Client: My target is a type II toxin-antitoxin system RelE/ParE family toxin from Pseudomonadota.

Target sequence: MGTKPEVTRRLLVSESAEEDLRSISRYIATESDRATADAIRTGIISHCRRLADLPGTLGTERAELSPGLRSTPHKNYVMYFRYSGDRVEIVNVLDAHRDVAAHFSPQDDNG

Starting minibinder: SEAEEARKKRILDSLNRNLLYLAMAIGGPPPSKALAGKLFRALEAFRRRVVEEGLTAEEVKREAAEFLKEAKRQAKEHLEEMKKAAQ

A model of the two together, with the target as the first chain:
């Protein structure tokens, strides 16, 4: 009696998330090769599809960032997403390994 | 124009992405979540002002850069404070 209804959600990838994926693919193709970049992109998308296919609400709530926003890690990446009715929308896909050094530049005040 | 609105959207999306990286870097302890929440509420206020005041794409670009610069400064200061508290 406590089983949740079977709801198949559609996966939507936002324009911003598509841009994130292109940036990740370009970075990996430069640092390794195109085949590796394609495999990683495919893996990320496959994980996103599982979010849409699995019942319930998955991931960690990040309401302090935006109402309804959730996050979940996948390998070196963090996916930000939200549930919207019968849909799961991927909002952003961030590379957890690049962000610390790349985003704290000491040049801010030099004009 | 449609091109100007698309440009403003791209600038705001880029700012949002950079704030997500900052939130990730400062981590999940309660004071870090409080700072992240403050920054994202300020972003919401900025988005609203862009519409209400009819800012141009050039104004949005300049103010978004100032926003990010200030957000980075607060994040660096926060991380230094957490380092001191951990000694």
């Amino acid at each position: 009696m406590g089983t949740k209804p079977e709801v198949t959600r559609r996966l939507l990838v936002s324009e911003s998330a598509e841009e994130d994926l292109r940036s990740i693919s370009r970075y990996i193709a430069t640092e390794s090769d195109r085949a590796t970049a394609d495999a990683i992109r495919t893996g990320i998308i496959s994980h996103c599809r599982r979010l849409a296919d699995l019942p319930g609400t998955l991931g960690t709530e990040r309401a302090e960032l935006s109402p309804g926003l959730r996050s979940t890690p996948h390998k070196n990446y963090v996916m930000y997403f939200r549930y919207s009715g019968d849909r799961v929308e991927i909002v952003n896909v961030l590379d957890a390994h690049r962000d610390v050094a790349a985003h704290f530049s000491p040049q801010d005040d030099n004009g | 124009s449609e091109a100007e609105e698309a440009r403003k959207k791209r600038i705001l999306d880029s700012l949002n992405r950079n704030l997500l990286y900052l939130a990730m870097a400062i981590g999940g302890p309660p004071p870090s979540k409080a700072l992240a929440g403050k920054l994202f509420r300020a972003l919401e206020a900025f988005r609203r002002r862009v519409v209400e005041e009819g800012l141009t794409a050039e104004e949005v670009k300049r103010e978004a850069a100032e926003f990010l610069k200030e957000a980075k400064r607060q994040a660096k200061e926060h991380l230094e404070e957490m380092k001191k508290a951990a000694q």

Consultant: Every structure and outcome here comes from computed predictions, not measurements.

Client: Is the R17T candidate worth synthesizing if I want tighter binding?

Consultant: No, it is predicted to bind far worse, with no reliable placement on the target. The binder's Arg17, in helix 1, forms salt bridges with the target's Glu19 and Asp20 and hydrogen bonds to Ser16. Threonine is short and neutral, so it probably cannot serve that acidic patch.

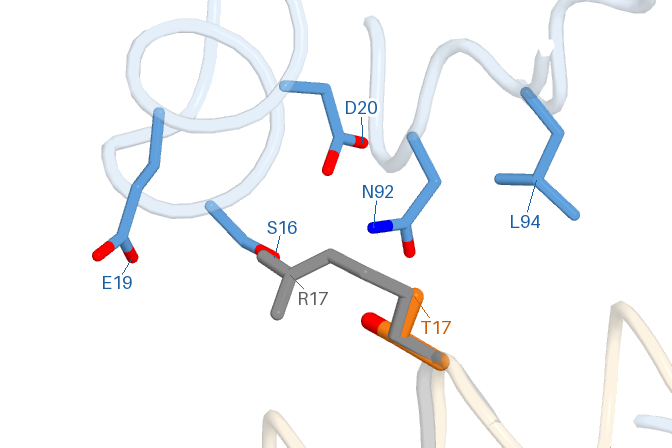
R17T overlaid on the parent pose, with the old side chain gray, the new one orange, and target residues including Ser16, Glu19 and Asp20 blue. Each close-up shows one of several predicted models, with close polar atoms joined by dashes; some don't hold up in repeat predictions, and the text doesn't count them.

Client: Do L20I and F40L together reduce predicted affinity?

Consultant: Yes, it seems to fall sharply, and the model finds no convincing complex. The binder's Leu20 rests against the target's Tyr80, Asn92 and Leu94, while Phe40, in binder helix 2, covers target Leu65. Both swaps stay hydrophobic, so shape may matter, but I cannot separate their effects.

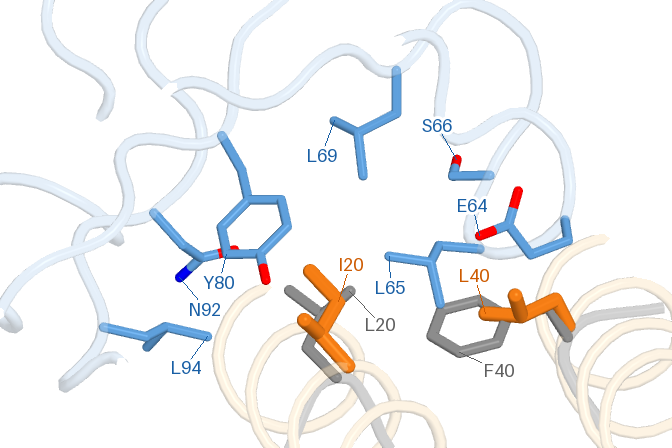
L20I and F40L with target Leu65, Tyr80, Asn92 and Leu94.

Client: Is L20F an improvement or a regression?

Consultant: A large predicted regression, with no trustworthy binding position. This swap isolates binder position 20. Its site on the target's strands seems to fit leucine closely, and a bulky, rigid ring may crowd Tyr80 and Leu94.

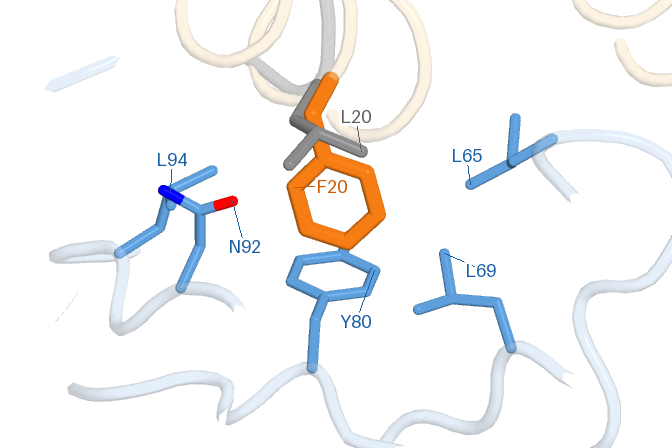
L20F overlaid on the parent pose, near target Tyr80, Asn92 and Leu94.

Client: Do Y21E, M24T and F40I make the binder stickier?

Consultant: No, much less sticky in the prediction, and its placement becomes uncertain. The binder's Tyr21 lies against target Leu94, Asp99 and His103 and hydrogen bonds to the Asp95 backbone. Binder Met24 contacts target Val78, Leu94 and Ala96. Glutamate could repel Asp99, while threonine and isoleucine shrink two hydrophobic contacts. Any of these might contribute.

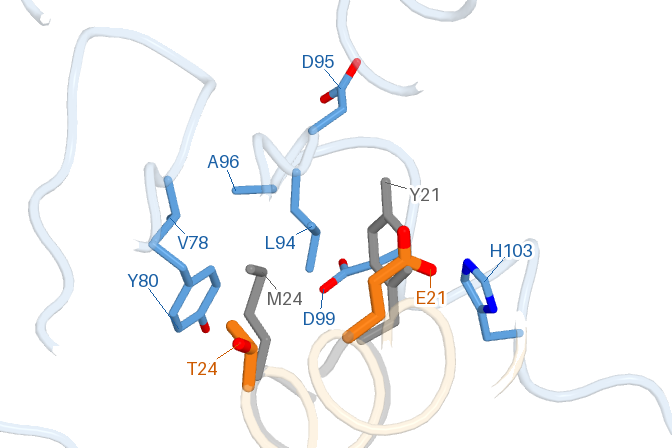
Y21E and M24T overlaid on the parent pose, near target Val78, Leu94, Ala96 and Asp99.

Client: Would you say F40V outperforms the parent sequence?

Consultant: No, it is predicted to underperform badly, without a dependable docking position. Valine probably cannot reach across target Leu65 as the binder's Phe40 does. That fits the leucine and isoleucine candidates too, though both carry other swaps.

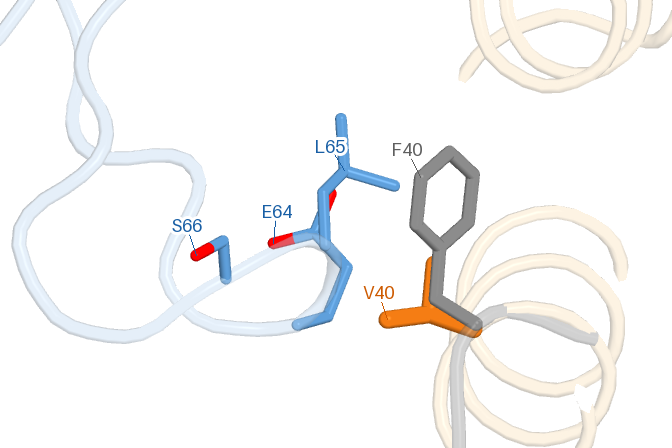
F40V overlaid on the parent pose, beside target Glu64, Leu65 and Ser66.

Client: With L22R, A36M and K72H, does the binder hold on any differently?

Consultant: Yes, it is expected to lose much of its hold, and no clear arrangement emerges. Binder Leu22 sits against target Phe104, whereas binder Ala36 and Lys72 only graze the target. Putting a charge into that hydrophobic contact is a plausible cause, but the swaps are not separated.

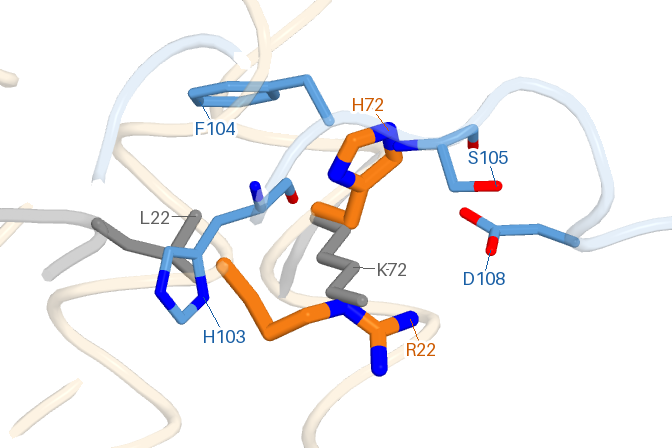
L22R and K72H overlaid on the parent pose, near target His103, Phe104 and Asp108.

Client: Is Y21N worth making for tighter binding?

Consultant: No, it is predicted to bind far worse. Binder Asn21 still touches target Asp99 and His103, but loses Leu94 and the hydrogen bond to Asp95. The binder shifts, and its Leu22 leaves target Phe104. A small polar side chain probably covers too little of this surface.

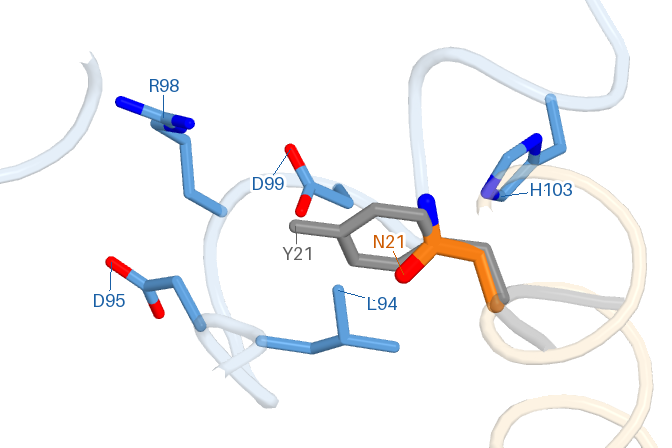
Y21N with target Leu94, Asp95, Asp99 and His103.

Client: Does A75V reduce affinity?

Consultant: No, predicted affinity increases, so this becomes the parent sequence. The contacts do not readily explain it. Ala75, in binder helix 3, touches target Phe104, yet valine makes no consistent target contact here. Meanwhile, binder Lys72 replaces Lys76 against Phe104, so the larger side chain may subtly reposition the helix.

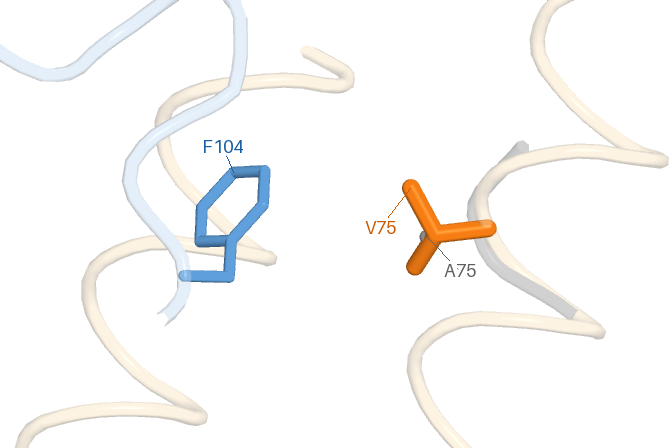
A75V with target Phe104.

Client: Is the candidate with R7E, M24Q and P29S an improvement or a regression?

Consultant: A steep predicted regression, leaving no credible complex. Of these binder residues, only Met24 steadily contacts the target, at Leu94 and Ala96, and polar glutamine may suit them poorly. Reversing the charge of Arg7 or loosening the loop at Pro29 could also matter.

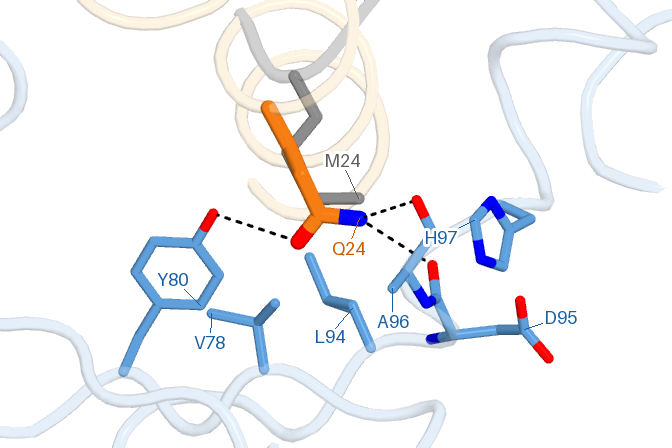
M24Q with target Val78, Tyr80, Leu94 and Ala96.

Client: Does R7I alone make it stickier?

Consultant: No, it is predicted to be less sticky. Neither side chain at binder position 7 keeps a target contact, and binder Lys33 actually gains one with target Glu64. The contacts leave this decline unexplained.

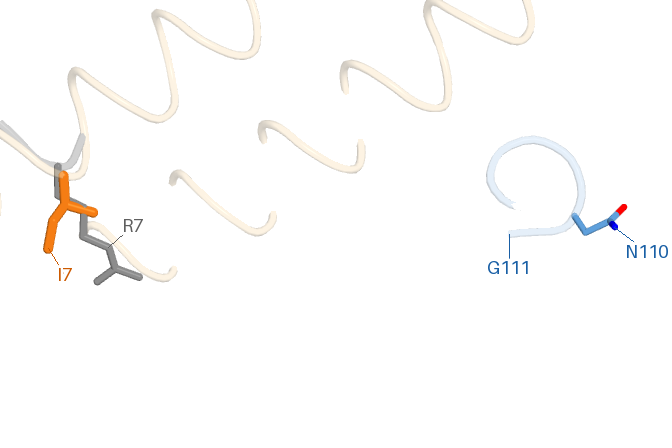
R7I with target Asn110 and Gly111.

Client: Does G37T with K72F outperform the parent sequence?

Consultant: No, it falls far short in the prediction. Binder Phe72 still meets target Phe104, but cannot make lysine's hydrogen bond to that residue's backbone. Binder position 37 only brushes target Glu64, before and after. The binder also shifts, and either swap could be responsible.

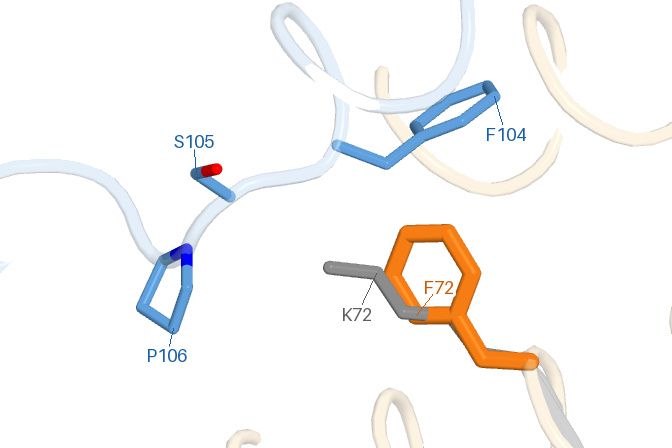
K72F with target Phe104, Ser105 and Pro106.

Client: Do S14F and Y21F change its hold?

Consultant: Yes, the modelled hold is much weaker. Binder Phe21 keeps target Leu94 and trades Phe104 for Val100 and His103, but lacks tyrosine's hydrogen bond to Asp95. Binder Arg17 also loses its bond to the target's Ser16 backbone. Binder position 14 has no lasting target contact either way, but I cannot rule it out.

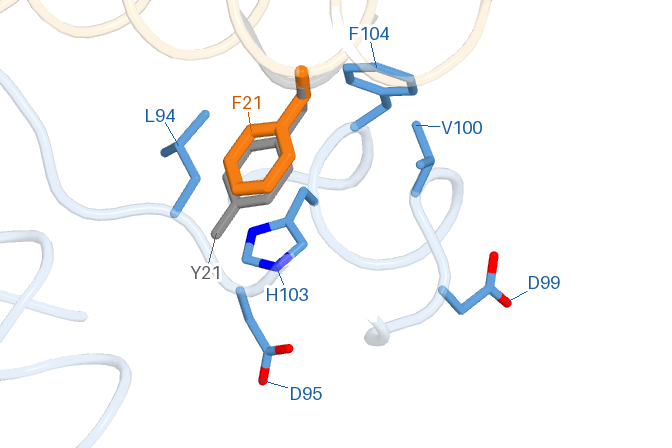
Y21F with target Leu94, Asp95, Val100, His103 and Phe104.

Client: Is a candidate with Y21L, M24V and K72Q worth synthesizing?

Consultant: Yes, likely so: predicted binding improves, and it becomes the parent sequence. Binder Leu21 contacts target Leu94, Asp99 and His103, so the Asp95 hydrogen bond appears dispensable in this combination. Binder Val24 gives up target Leu94, keeps Ala96, and adds Val78, Tyr80 and Val100. Binder Gln72 hydrogen bonds to target His103 instead of Phe104.

The binder moves too, with its Arg17 leaving target Ser16 to lie against Asn92 and Leu94 and form a salt bridge with Asp99. The gain belongs to the three swaps together.

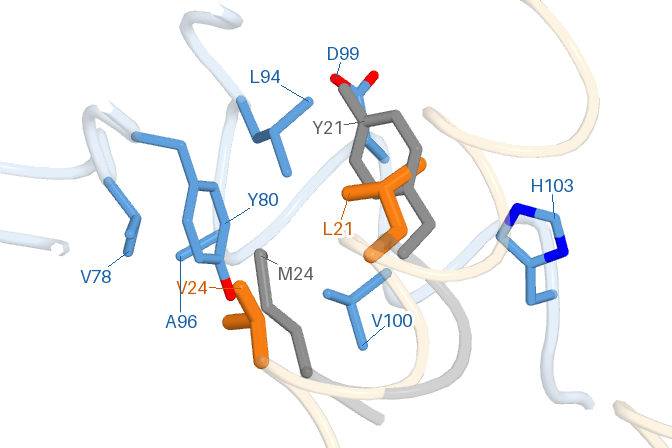
Y21L and M24V with target Val78, Tyr80, Leu94, Asp99, Val100 and His103.

Client: Does R17I reduce affinity?

Consultant: Yes, predicted affinity drops steeply, and the model cannot place the binder with confidence. Its Arg17 now bridges target Asp20 and Asp99 while resting on Asn92 and Leu94. Isoleucine offers hydrophobic surface but no charge. As with threonine, the site seems to need arginine's reach and positive tip.

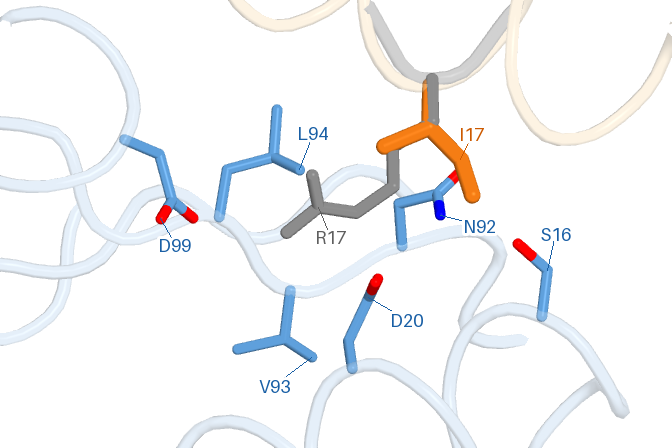
R17I overlaid on the parent pose, near target Asp20, Asn92, Leu94 and Asp99.

Client: Is K33I an improvement or a regression?

Consultant: Neither; it is predicted to perform on par, so the parent sequence stays. Lysine and isoleucine at this binder helix 2 position both lie against target Glu64. The lysine forms no salt bridge there, which may be why its charge is expendable.

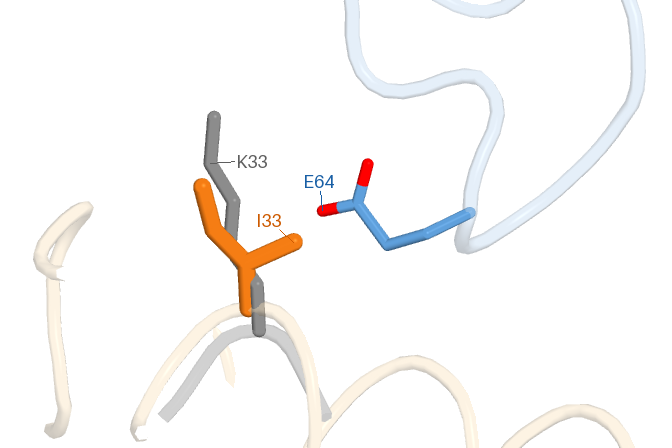
K33I with target Glu64.

Client: Do L21R and A36K make it stickier?

Consultant: No, far less sticky, by prediction. Binder Arg21 keeps target Leu94 and His103 but approaches Arg98. Binder Lys36, replacing a barely involved alanine, meets target Leu65 but sits near Arg62. Both pairings could repel. The binder shifts and, despite some new contacts, loses its Arg17 salt bridge to target Asp99 and its Asn18 hydrogen bond to target His103.

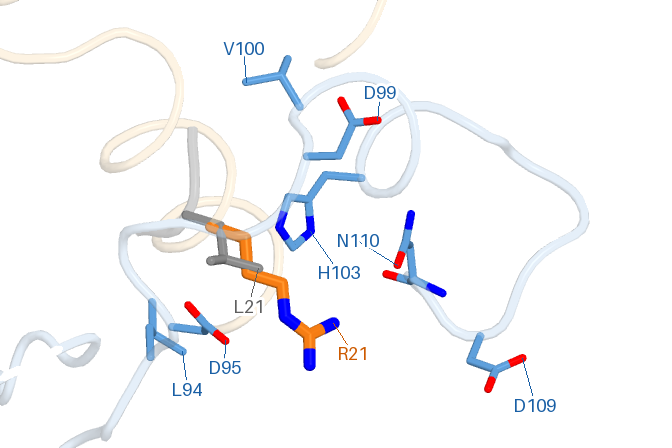
L21R with target Leu94, Asp99, Val100 and His103.

Client: Does L22Y with V24L outperform the parent sequence?

Consultant: No, predicted performance is about level, and neither swap is kept. Binder Tyr22 retains leucine's contacts with target His103 and Phe104 and adds a hydrogen bond to His103. Binder Leu24 keeps target Val78 and Ala96 but loses Tyr80 and Val100, and binder Ala25 leaves target Phe104. Gains and losses may cancel.

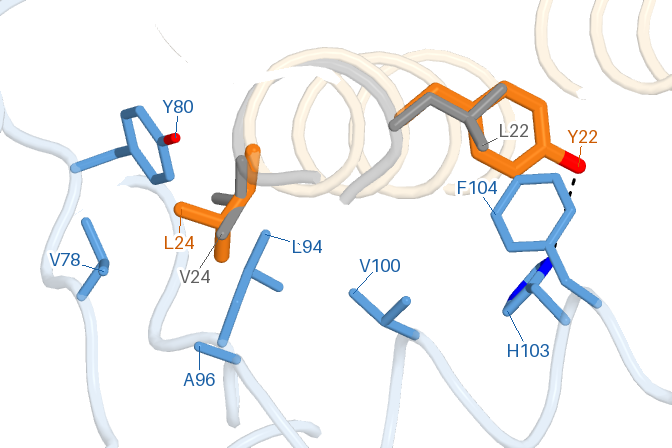
L22Y and V24L with target Val78, Tyr80, Ala96, Val100, His103 and Phe104.

Client: With V24M and G28E, does it hold on any differently?

Consultant: Yes, it is predicted to hold on better, and both swaps are kept. The restored binder Met24 keeps all of valine's contacts and adds target Leu94, which binder Leu20 also regains. In the binder's loop, Glu28 forms a salt bridge with target Arg62, where glycine had no steady contact. Fuller packing and charge pairing could both help, though neither is isolated.

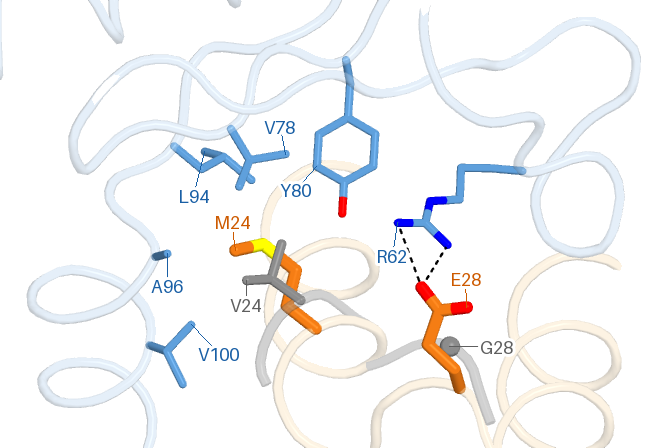
V24M and G28E with target Arg62, Val78, Tyr80, Leu94, Ala96 and Val100.

Client: Which design is best overall?

Consultant: That last candidate, carrying Y21L, G28E, K72Q and A75V relative to the start. It is predicted to bind far better than the starting design, with a confidently modelled interface.

Final sequence: SEAEEARKKRILDSLNRNLLLLAMAIGEPPPSKALAGKLFRALEAFRRRVVEEGLTAEEVKREAAEFLKEAQRQVKEHLEEMKKAAQ

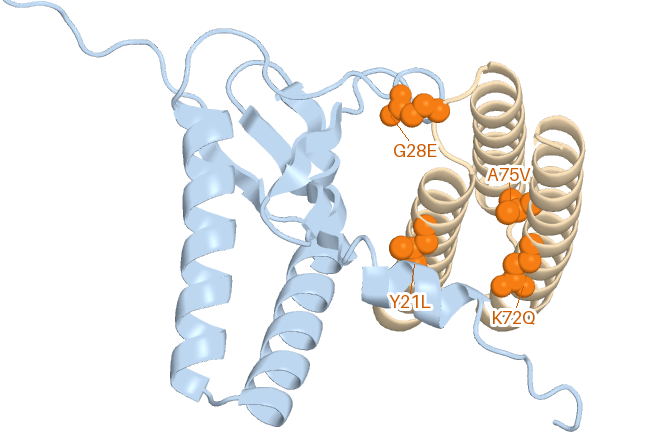
The final complex, with the target pale blue, the binder pale orange, and side chains that differ from the start as orange spheres.

Client: So what does this target want from a binder?

Consultant: The predictions favor a hydrophobic face on binder helix 1, with Leu20, Leu21 and Met24 covering the target surface around Tyr80, Leu94 and Val100. Binder Leu22, Ala25 and Val75 gather around target Phe104 in the final model, while the large binder Phe40 covers target Leu65.

Around that core, they favor complementary polar groups. Binder Arg17 pairs with target Asp20 and Asp99, and both its replacements fare poorly. Binder Lys9 pairs with target Glu15. Binder Glu28 meets target Arg62 and binder Gln72 hydrogen bonds to target His103, though both are supported only in combination. Binder position 33 tolerates lysine or isoleucine.

The predictions argue against a bulky ring at binder position 20, a small side chain at 40, a small polar one at 21, and isoleucine at 7. Less certainly, since those swaps come in groups, they disfavor polar residues at 24, charges at 21 or 22, and added positive charge near the target's Arg62.